The starting design is a 94-residue minibinder against YscG, a type 3 secretion system chaperone from Yersinia enterocolitica.

Target sequence: MKYKLNVLLAEIALIGTGNHCHEEANCIAEWLHLKGEEEAVQLIQLSSLMNRGDYASALQQGNKSTYPDLEPWLALCEYRLGLGNALESRLNRLATSQDPRIQTFVNGMKEQLKT

Starting binder sequence: SYREQQRQVLFESDGELQRLLEQAIRARERHAAVRAEVEAKGGNLTPREARELRALSRRFKSLFREIAAILRPAFKEYRRLDAENRAENGGEED

Here is the predicted structure of the unmutated complex.
Amino acid sequence: MKYKLNVLLAEIALIGTGNHCHEEANCIAEWLHLKGEEEAVQLIQLSSLMNRGDYASALQQGNKSTYPDLEPWLALCEYRLGLGNALESRLNRLATSQDPRIQTFVNGMKEQLKT
Amino acid sequence: SYREQQRQVLFESDGELQRLLEQAIRARERHAAVRAEVEAKGGNLTPREARELRALSRRFKSLFREIAAILRPAFKEYRRLDAENRAENGGEED
């Protein structure tokens, strides 16, 4: 196979959170936790909370982690919650990132806020 | 030991999971292809296309539930062994 089993499980779980399969996605996240895939666990849990509209819990949980790839998800939570000062602070901090995916997100979010 | 039994629980599911994951990916890819064809012609769904997308979504969810059904008893057994290990050693394990 082209990918490790855990990568495929994480990908499928993320898709599941967007398709109302939250209990199944959580089962996969617990399994990934046993395998030590903690960044994937966090992403699945954040995605599940956000797809259920619980941005406050997603933000609170995500702020406990140090995974840089989760930052755009937390910024989106701040945007949905109307936390303009927190969002602006996060975007300014992320603007110095050397990750082109983060830069693309920051630029797109700043453009969205102007319109 | 409890640790060895826990490792064996984690290992025994991999082959069946791989097969189900491949099928779920194919169902997702077909769903995306149908969506792309709909978007290419203006984004309006016919009743037939709507039925096909719903059927592919049901197939994905069914496969996803089968994956969870394999993982759930394995996870339950892992947690049982973990609880017995903590009772003997006074520790907590994630």

All structures and outcomes here are computed predictions, untested by experiment.

The binder lays two helices against the target. On helix 1, D14, L17 and L21 gather around target L5, while L10 meets target W31 and K35, and R28 meets target I15. Helix 2 runs from F60, beside target I12 and I15, to Y78, beside target L34. Each variant is made from the best design so far, called the parent, and its changes carry forward only if predicted binding improves.

## Variant 1: L10W, F75K, Y78I

Binder L10 touches target W31 and K35. On helix 2, F75 touches target E30 and L34, and Y78 shares that leucine. Predicted affinity declines from the parent's.

W10 and I78 keep the same partners. K75 forms a salt bridge with target E30 but leaves L34, and binder R65 loses its bridge to target E24. These losses may outweigh the gains, though no single change can be blamed.

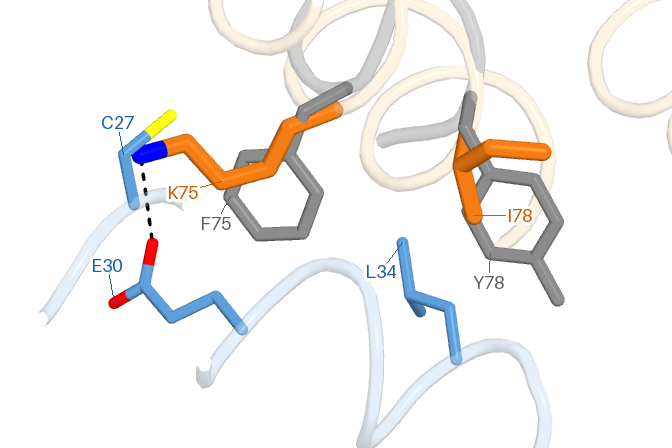
F75K and Y78I, old side chains in gray and new in orange, with target C27, E30 and L34 in blue. Here and below, any dashes link polar atoms that lie close in one sampled model; the text counts only contacts that most of the models share.

## Variant 2: L10W, Q18Y, L21F

All three sit on helix 1: L10 against target W31 and K35, Q18 grazing target M1, L5 and L8, and L21 against target L5, L8, L9 and I12. This variant's computed binding is far weaker than the parent's.

It has no reliable placement on the target. Three larger aromatic side chains may crowd this face of the helix.

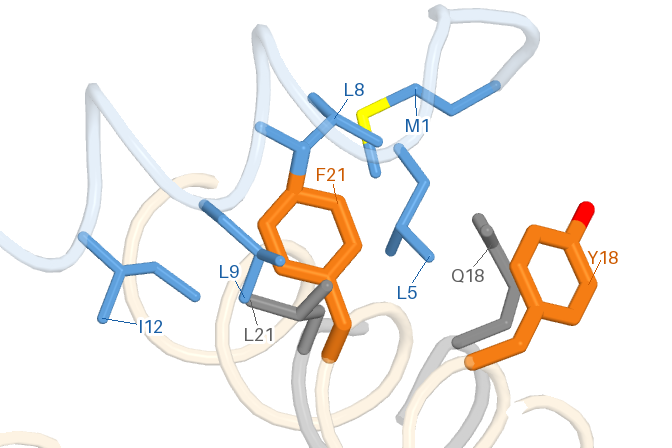
L21F and Q18Y with target M1, L5, L8, L9 and I12.

## Variant 3: Q18M

Binder Q18, only lightly in contact with target M1, L5 and L8, now changes alone. Swapped into the parent, Q18M impairs predicted binding.

The modelled complex is uncertain. Methionine removes a polar amide, but the glutamine's faint contacts do not explain the decline.

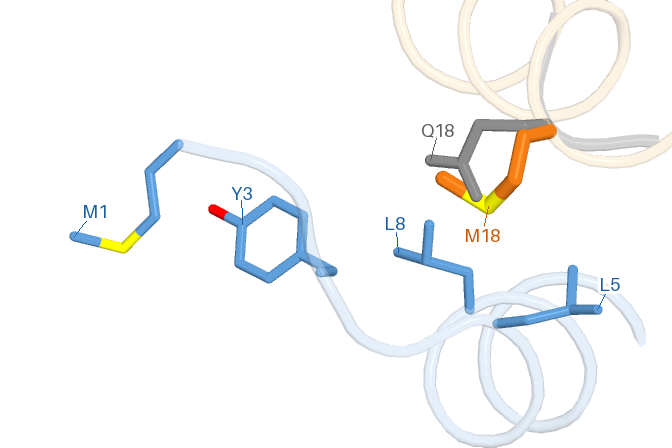
Q18M with target M1, Y3, L5 and L8.

## Variant 4: L17F, R65D, D94M

On helix 1, L17 touches target L5; on helix 2, R65 forms a salt bridge with target E24. The binder's terminal D94 has no lasting partner. The result is predicted to be a much looser binder than the parent.

No dependable arrangement emerges. Aspartate could repel target E24 and phenylalanine could crowd target L5, but their effects are not separated.

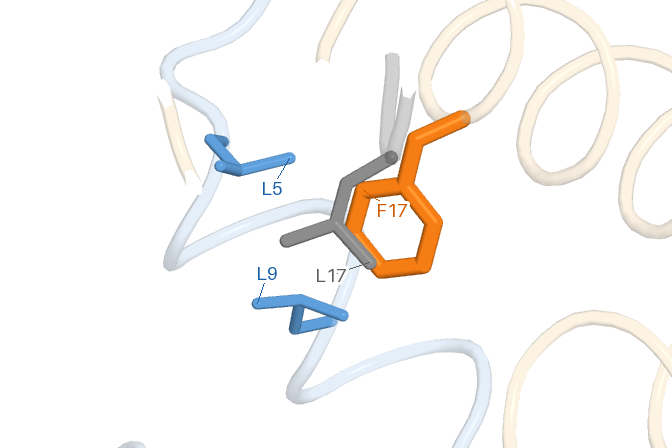
L17F with target L5 and L9.

## Variant 5: E22Y

Binder E22, on helix 1, makes no consistent contact with the target. E22Y makes for an essentially unchanged binder in the prediction and is not kept.

Y22 reaches target L8, while binder L21 loses target L5. The new nonpolar contact may simply offset the lost one.

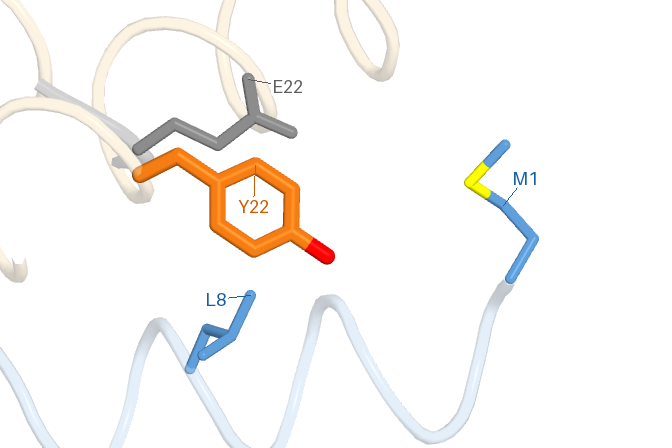
E22Y with target M1 and L8.

## Variant 6: Q18Y, F60L, L71M

Binder Q18 skims the target's N-terminal end. On helix 2, F60 rests on target I12 and I15, and L71 on target I28 and W31. Predicted affinity falls sharply from the parent's.

The new contacts cannot be read with confidence. Both variants containing Q18Y fare badly, which casts suspicion on the tyrosine without isolating it.

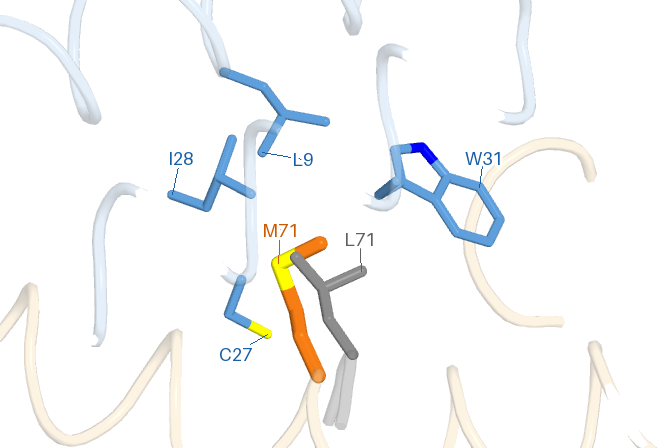
L71M with target L9, C27, I28 and W31.

## Variant 7: Q18V, E22Y, R28I

Along helix 1, Q18 brushes target M1, L5 and L8, E22 has no regular partner, and R28 lies against target I15. Modelled binding is far weaker than the parent's.

The binder finds no well-defined position. E22Y alone is neutral, so the cost probably involves Q18V or R28I, both of which put β-branched side chains into a helix.

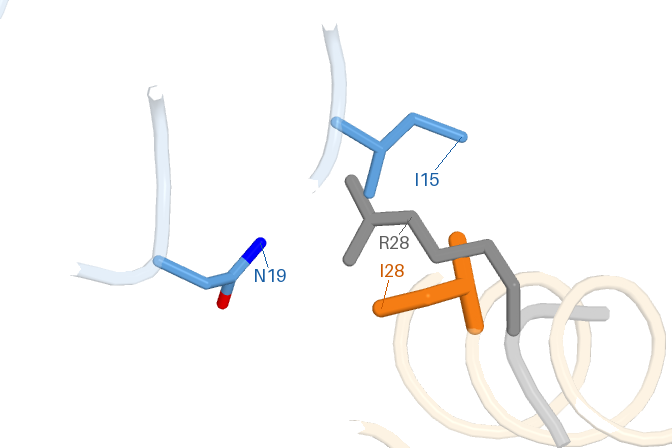
R28I with target I15 and N19.

## Variant 8: L71Y

Binder L71 sits on helix 2 against target I28 and W31. Introduced into the parent, L71Y severely impairs predicted binding.

No trustworthy complex results. The likely difficulty is fitting a large, rigid ring with a polar hydroxyl into a nonpolar site that accommodates leucine.

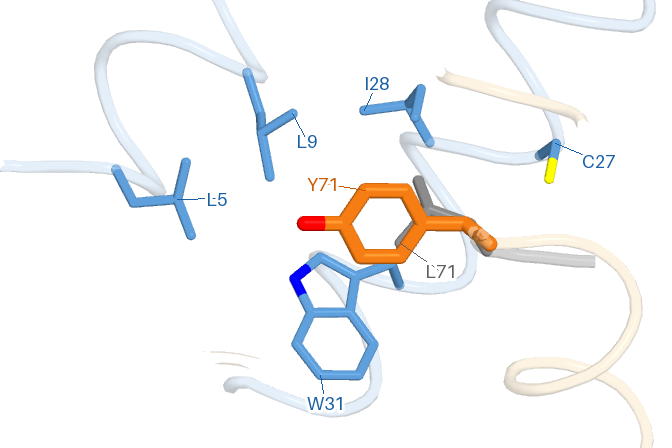
L71Y with target L5, L9, C27, I28 and W31.

## Variant 9: F75L

One turn further along helix 2, F75 touches target E30 and L34. With F75L, the design is predicted to be a tighter binder and becomes the parent.

L75 keeps both partners and adds target C27 and W31. Binder R79 gains a salt bridge with target E30, and binder I25 reaches target L8. Leucine seems to settle into this stretch of target helix better than the flat ring.

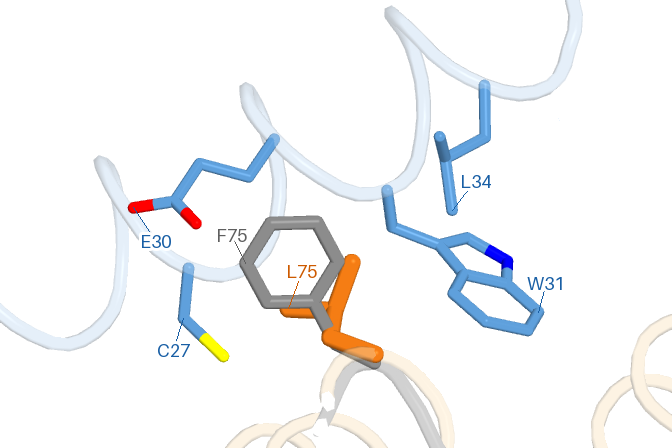
F75L with target C27, E30, W31 and L34.

## Variant 10: L75V

The parent's L75 spans target C27, E30, W31 and L34. L75V makes for a worse predicted binder, so leucine stays.

V75 holds only target E30 and W31. Valine is probably too short to cover the patch, suggesting that shape and reach matter here more than smallness.

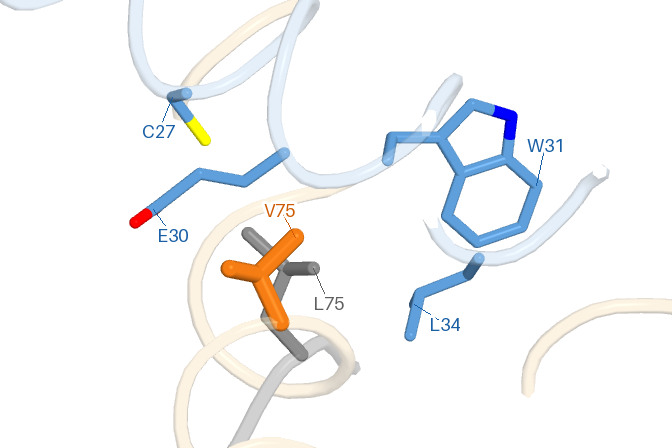
L75V with target C27, E30, W31 and L34.

## Variant 11: V9P

Binder V9, on helix 1, makes only glancing contact with target W31. Computed affinity drops far below the parent's.

The binder shifts on the target. P9 makes a backbone-to-backbone hydrogen bond with target K4 and binder Y2 meets target V7, A10 and L43, but binder L10 and S13 leave target W31. Proline lacks the amide hydrogen a helix relies on and probably distorts this segment.

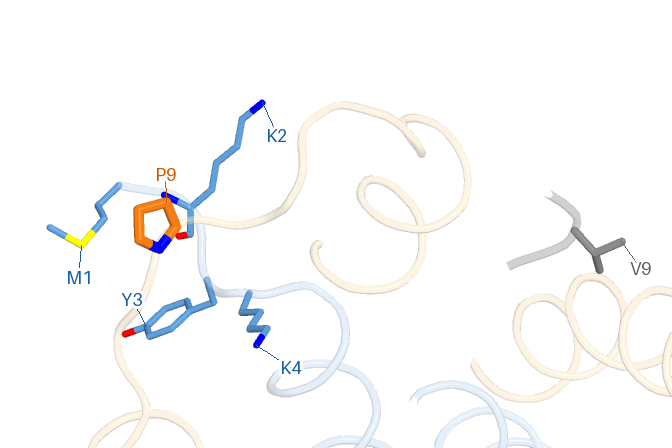
V9P with target M1, K2, Y3 and K4, the old binder overlaid on the new pose.

## Variant 12: L17M

In this parent, L17 on helix 1 leans on target L9. The variant's binding is expected to be weaker than the parent's.

M17 only brushes target L5 and L9. Binder Y2 and R3 gain contacts, while binder L10 and S13 lose target W31. Flexible methionine may brace the helix against the target's leucines less well than branched leucine does.

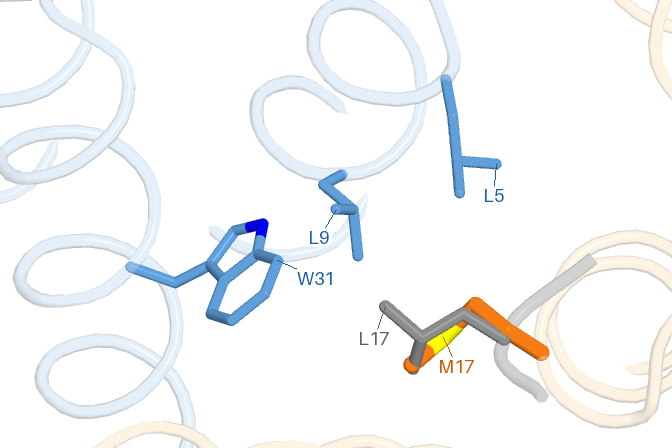
L17M with target L5, L9 and W31.

## Variant 13: D14L

Binder D14, on helix 1, touches target L5 and forms a salt bridge with target K35. Placed in the parent, D14L greatly impairs modelled binding.

L14 cannot form the bridge and hardly reaches target L5 or W31. Binder L10 also loses target K35. The charge pair appears to anchor this end of the helix in a way that added nonpolar surface cannot replace.

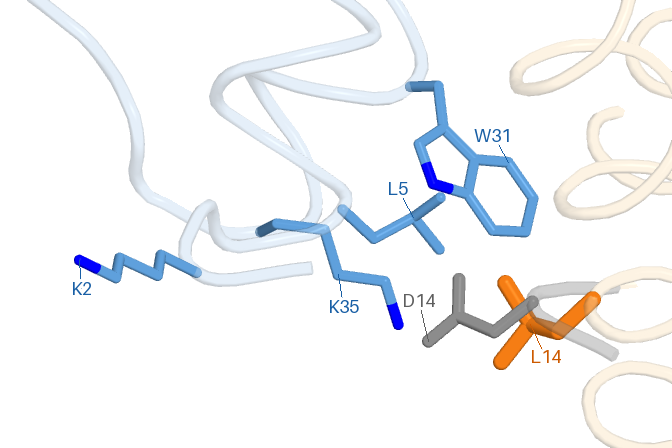
D14L with target K2, L5, W31 and K35.

## Variant 14: L21A, L71I, A74G

On helix 1, L21 touches target L5 and L9. On helix 2, L71 touches target C27, I28 and W31, and A74 meets the same tryptophan. The result is predicted to bind more tightly than the parent, and all three changes carry forward.

A21 meets target L8, I71 keeps leucine's partners, and G74 only grazes target W31. Binder F11, L17 and Q18 gain target K35, L5 and K2, respectively. Less bulk may let helix 1 reseat, though no individual change can take the credit.

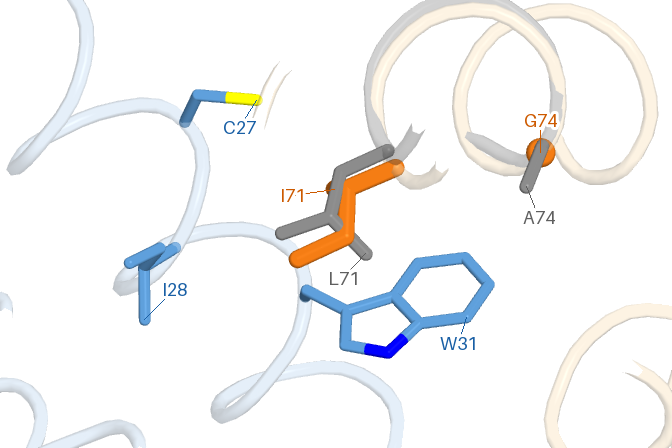
L71I and A74G with target C27, I28 and W31.

## Variant 15: F64L

Binder F64 projects from helix 2 between two target helices, touching target I12, A13, G16, C21, E24, A25 and I28. F64L makes for a better predicted binder, which becomes the parent.

L64 retains only target I12, C21 and E24, but binder F60 gains target G16 and binder A68 gains target C27. Despite its broad contacts, the ring may have been propping its neighbours away from the target.

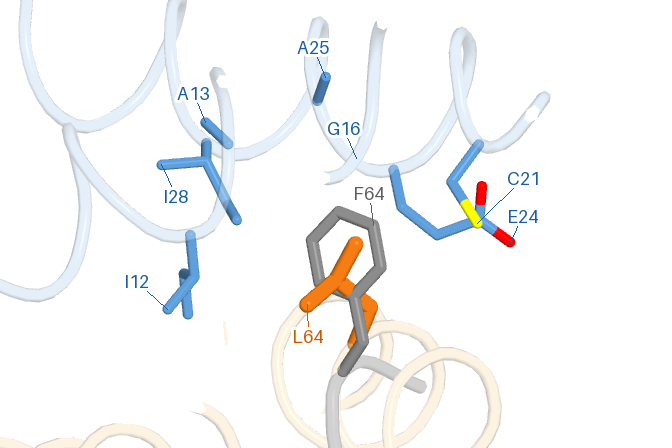
F64L with target I12, A13, G16, C21, E24, A25 and I28.

## Variant 16: L64I

Binder L64 now rests on target I12, C21 and E24. Predicted affinity shows no real departure from the parent's, and leucine stays.

I64 keeps those partners and adds target I28, while binder R65 bridges to target E24. The site seems to accept either isomer, with no evident benefit from the extra contacts.

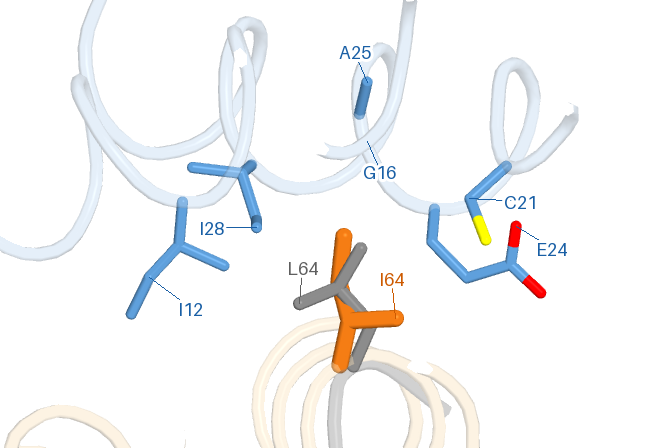
L64I with target I12, G16, C21, E24, A25 and I28.

## Variant 17: R28A

Binder R28, on helix 1, lies against target I15. The variant's computed binding is on par with the parent's, so the change is not kept.

A28 still touches target I15, suggesting that arginine's length and charge contribute little.

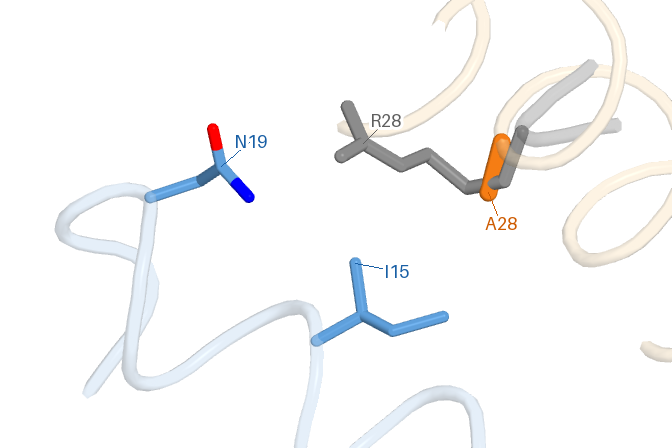
R28A with target I15 and N19.

## Variant 18: I71L

Binder I71 contacts target C27, I28 and W31. Restoring the starting leucine does not appreciably alter predicted binding, and isoleucine stays.

L71 meets the same residues. The gain in variant 14 therefore probably owes more to L21A, A74G or both, although the parent has since changed at position 64.

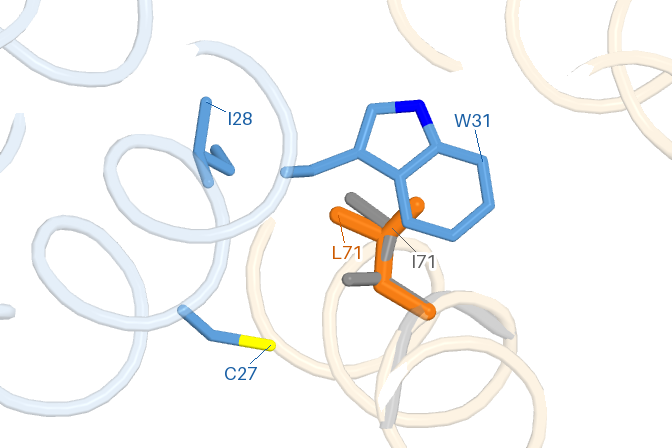
I71L with target C27, I28 and W31.

## Variant 19: Q18L, R28A, N44R

Binder Q18 now touches target K2 and L5 and hydrogen-bonds to the backbone of target Y3. Binder R28 meets target I15, and N44, in a binder loop, has no stable partner. The result is predicted to bind about as tightly as the parent, which is retained.

L18 touches target M1 and L5 without the hydrogen bond, A28 skims target I15, and R44 stays unengaged. A new salt bridge between binder E22 and target K4 may compensate for the lost bond.

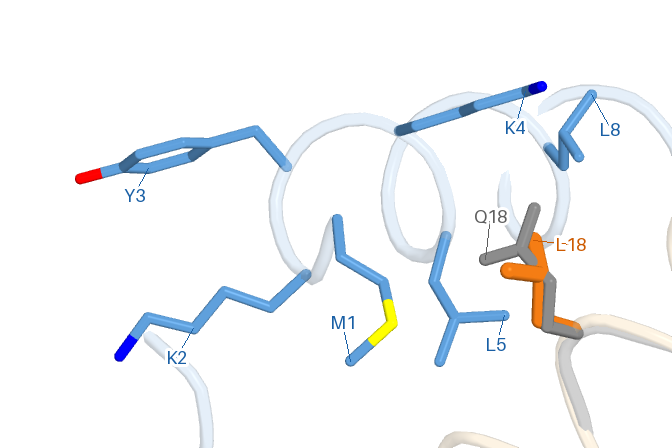
Q18L with target M1, K2, Y3, K4, L5 and L8.

## The best design and what YscG wants

Variant 15 is the best overall. It carries L21A, F64L, L71I, A74G and F75L, and is predicted to bind far better than the start, with a confidently modelled interface.

Final binder sequence: SYREQQRQVLFESDGELQRLAEQAIRARERHAAVRAEVEAKGGNLTPREARELRALSRRFKSLLREIAAIIRPGLKEYRRLDAENRAENGGEED

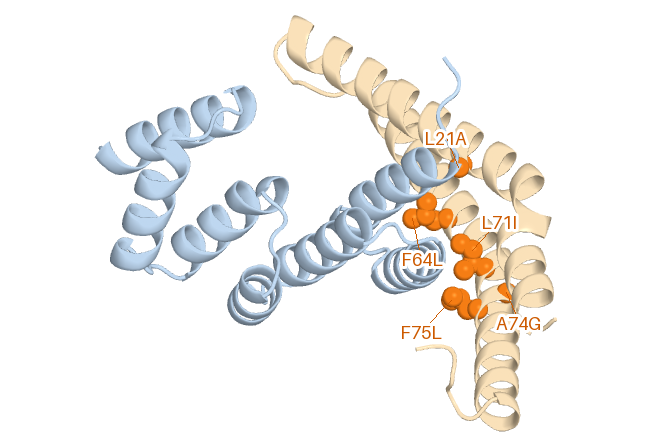
The final complex, target in pale blue and binder in pale orange, with side chains that differ from the start as orange spheres.

The predictions favor medium-sized aliphatic side chains along binder helix 2: leucine or isoleucine at 64, facing target I12, C21 and E24; either at 71, facing target C27, I28 and W31; and leucine at 75, across target E30, W31 and L34. The aromatic residues compared at these positions all do worse, as does the shorter valine at 75.

On helix 1, they favor aspartate at 14, paired with target K35, and leucine at 17, beside target L5. Small residues at binder positions 21 and 74 are supported only as part of a combined change. In the final model, binder L10 covers target W31 and L34, binder F60 covers target I12, I15 and G16, and binder R72 and R79 pair with target E23 and E30. Binder position 28 tolerates alanine, while no variant replacing Q18 improves on its parent.

The predictions argue against proline at binder position 9, trading the D14 salt bridge for a hydrophobic residue, and assuming that a bulkier side chain with more contacts fits better.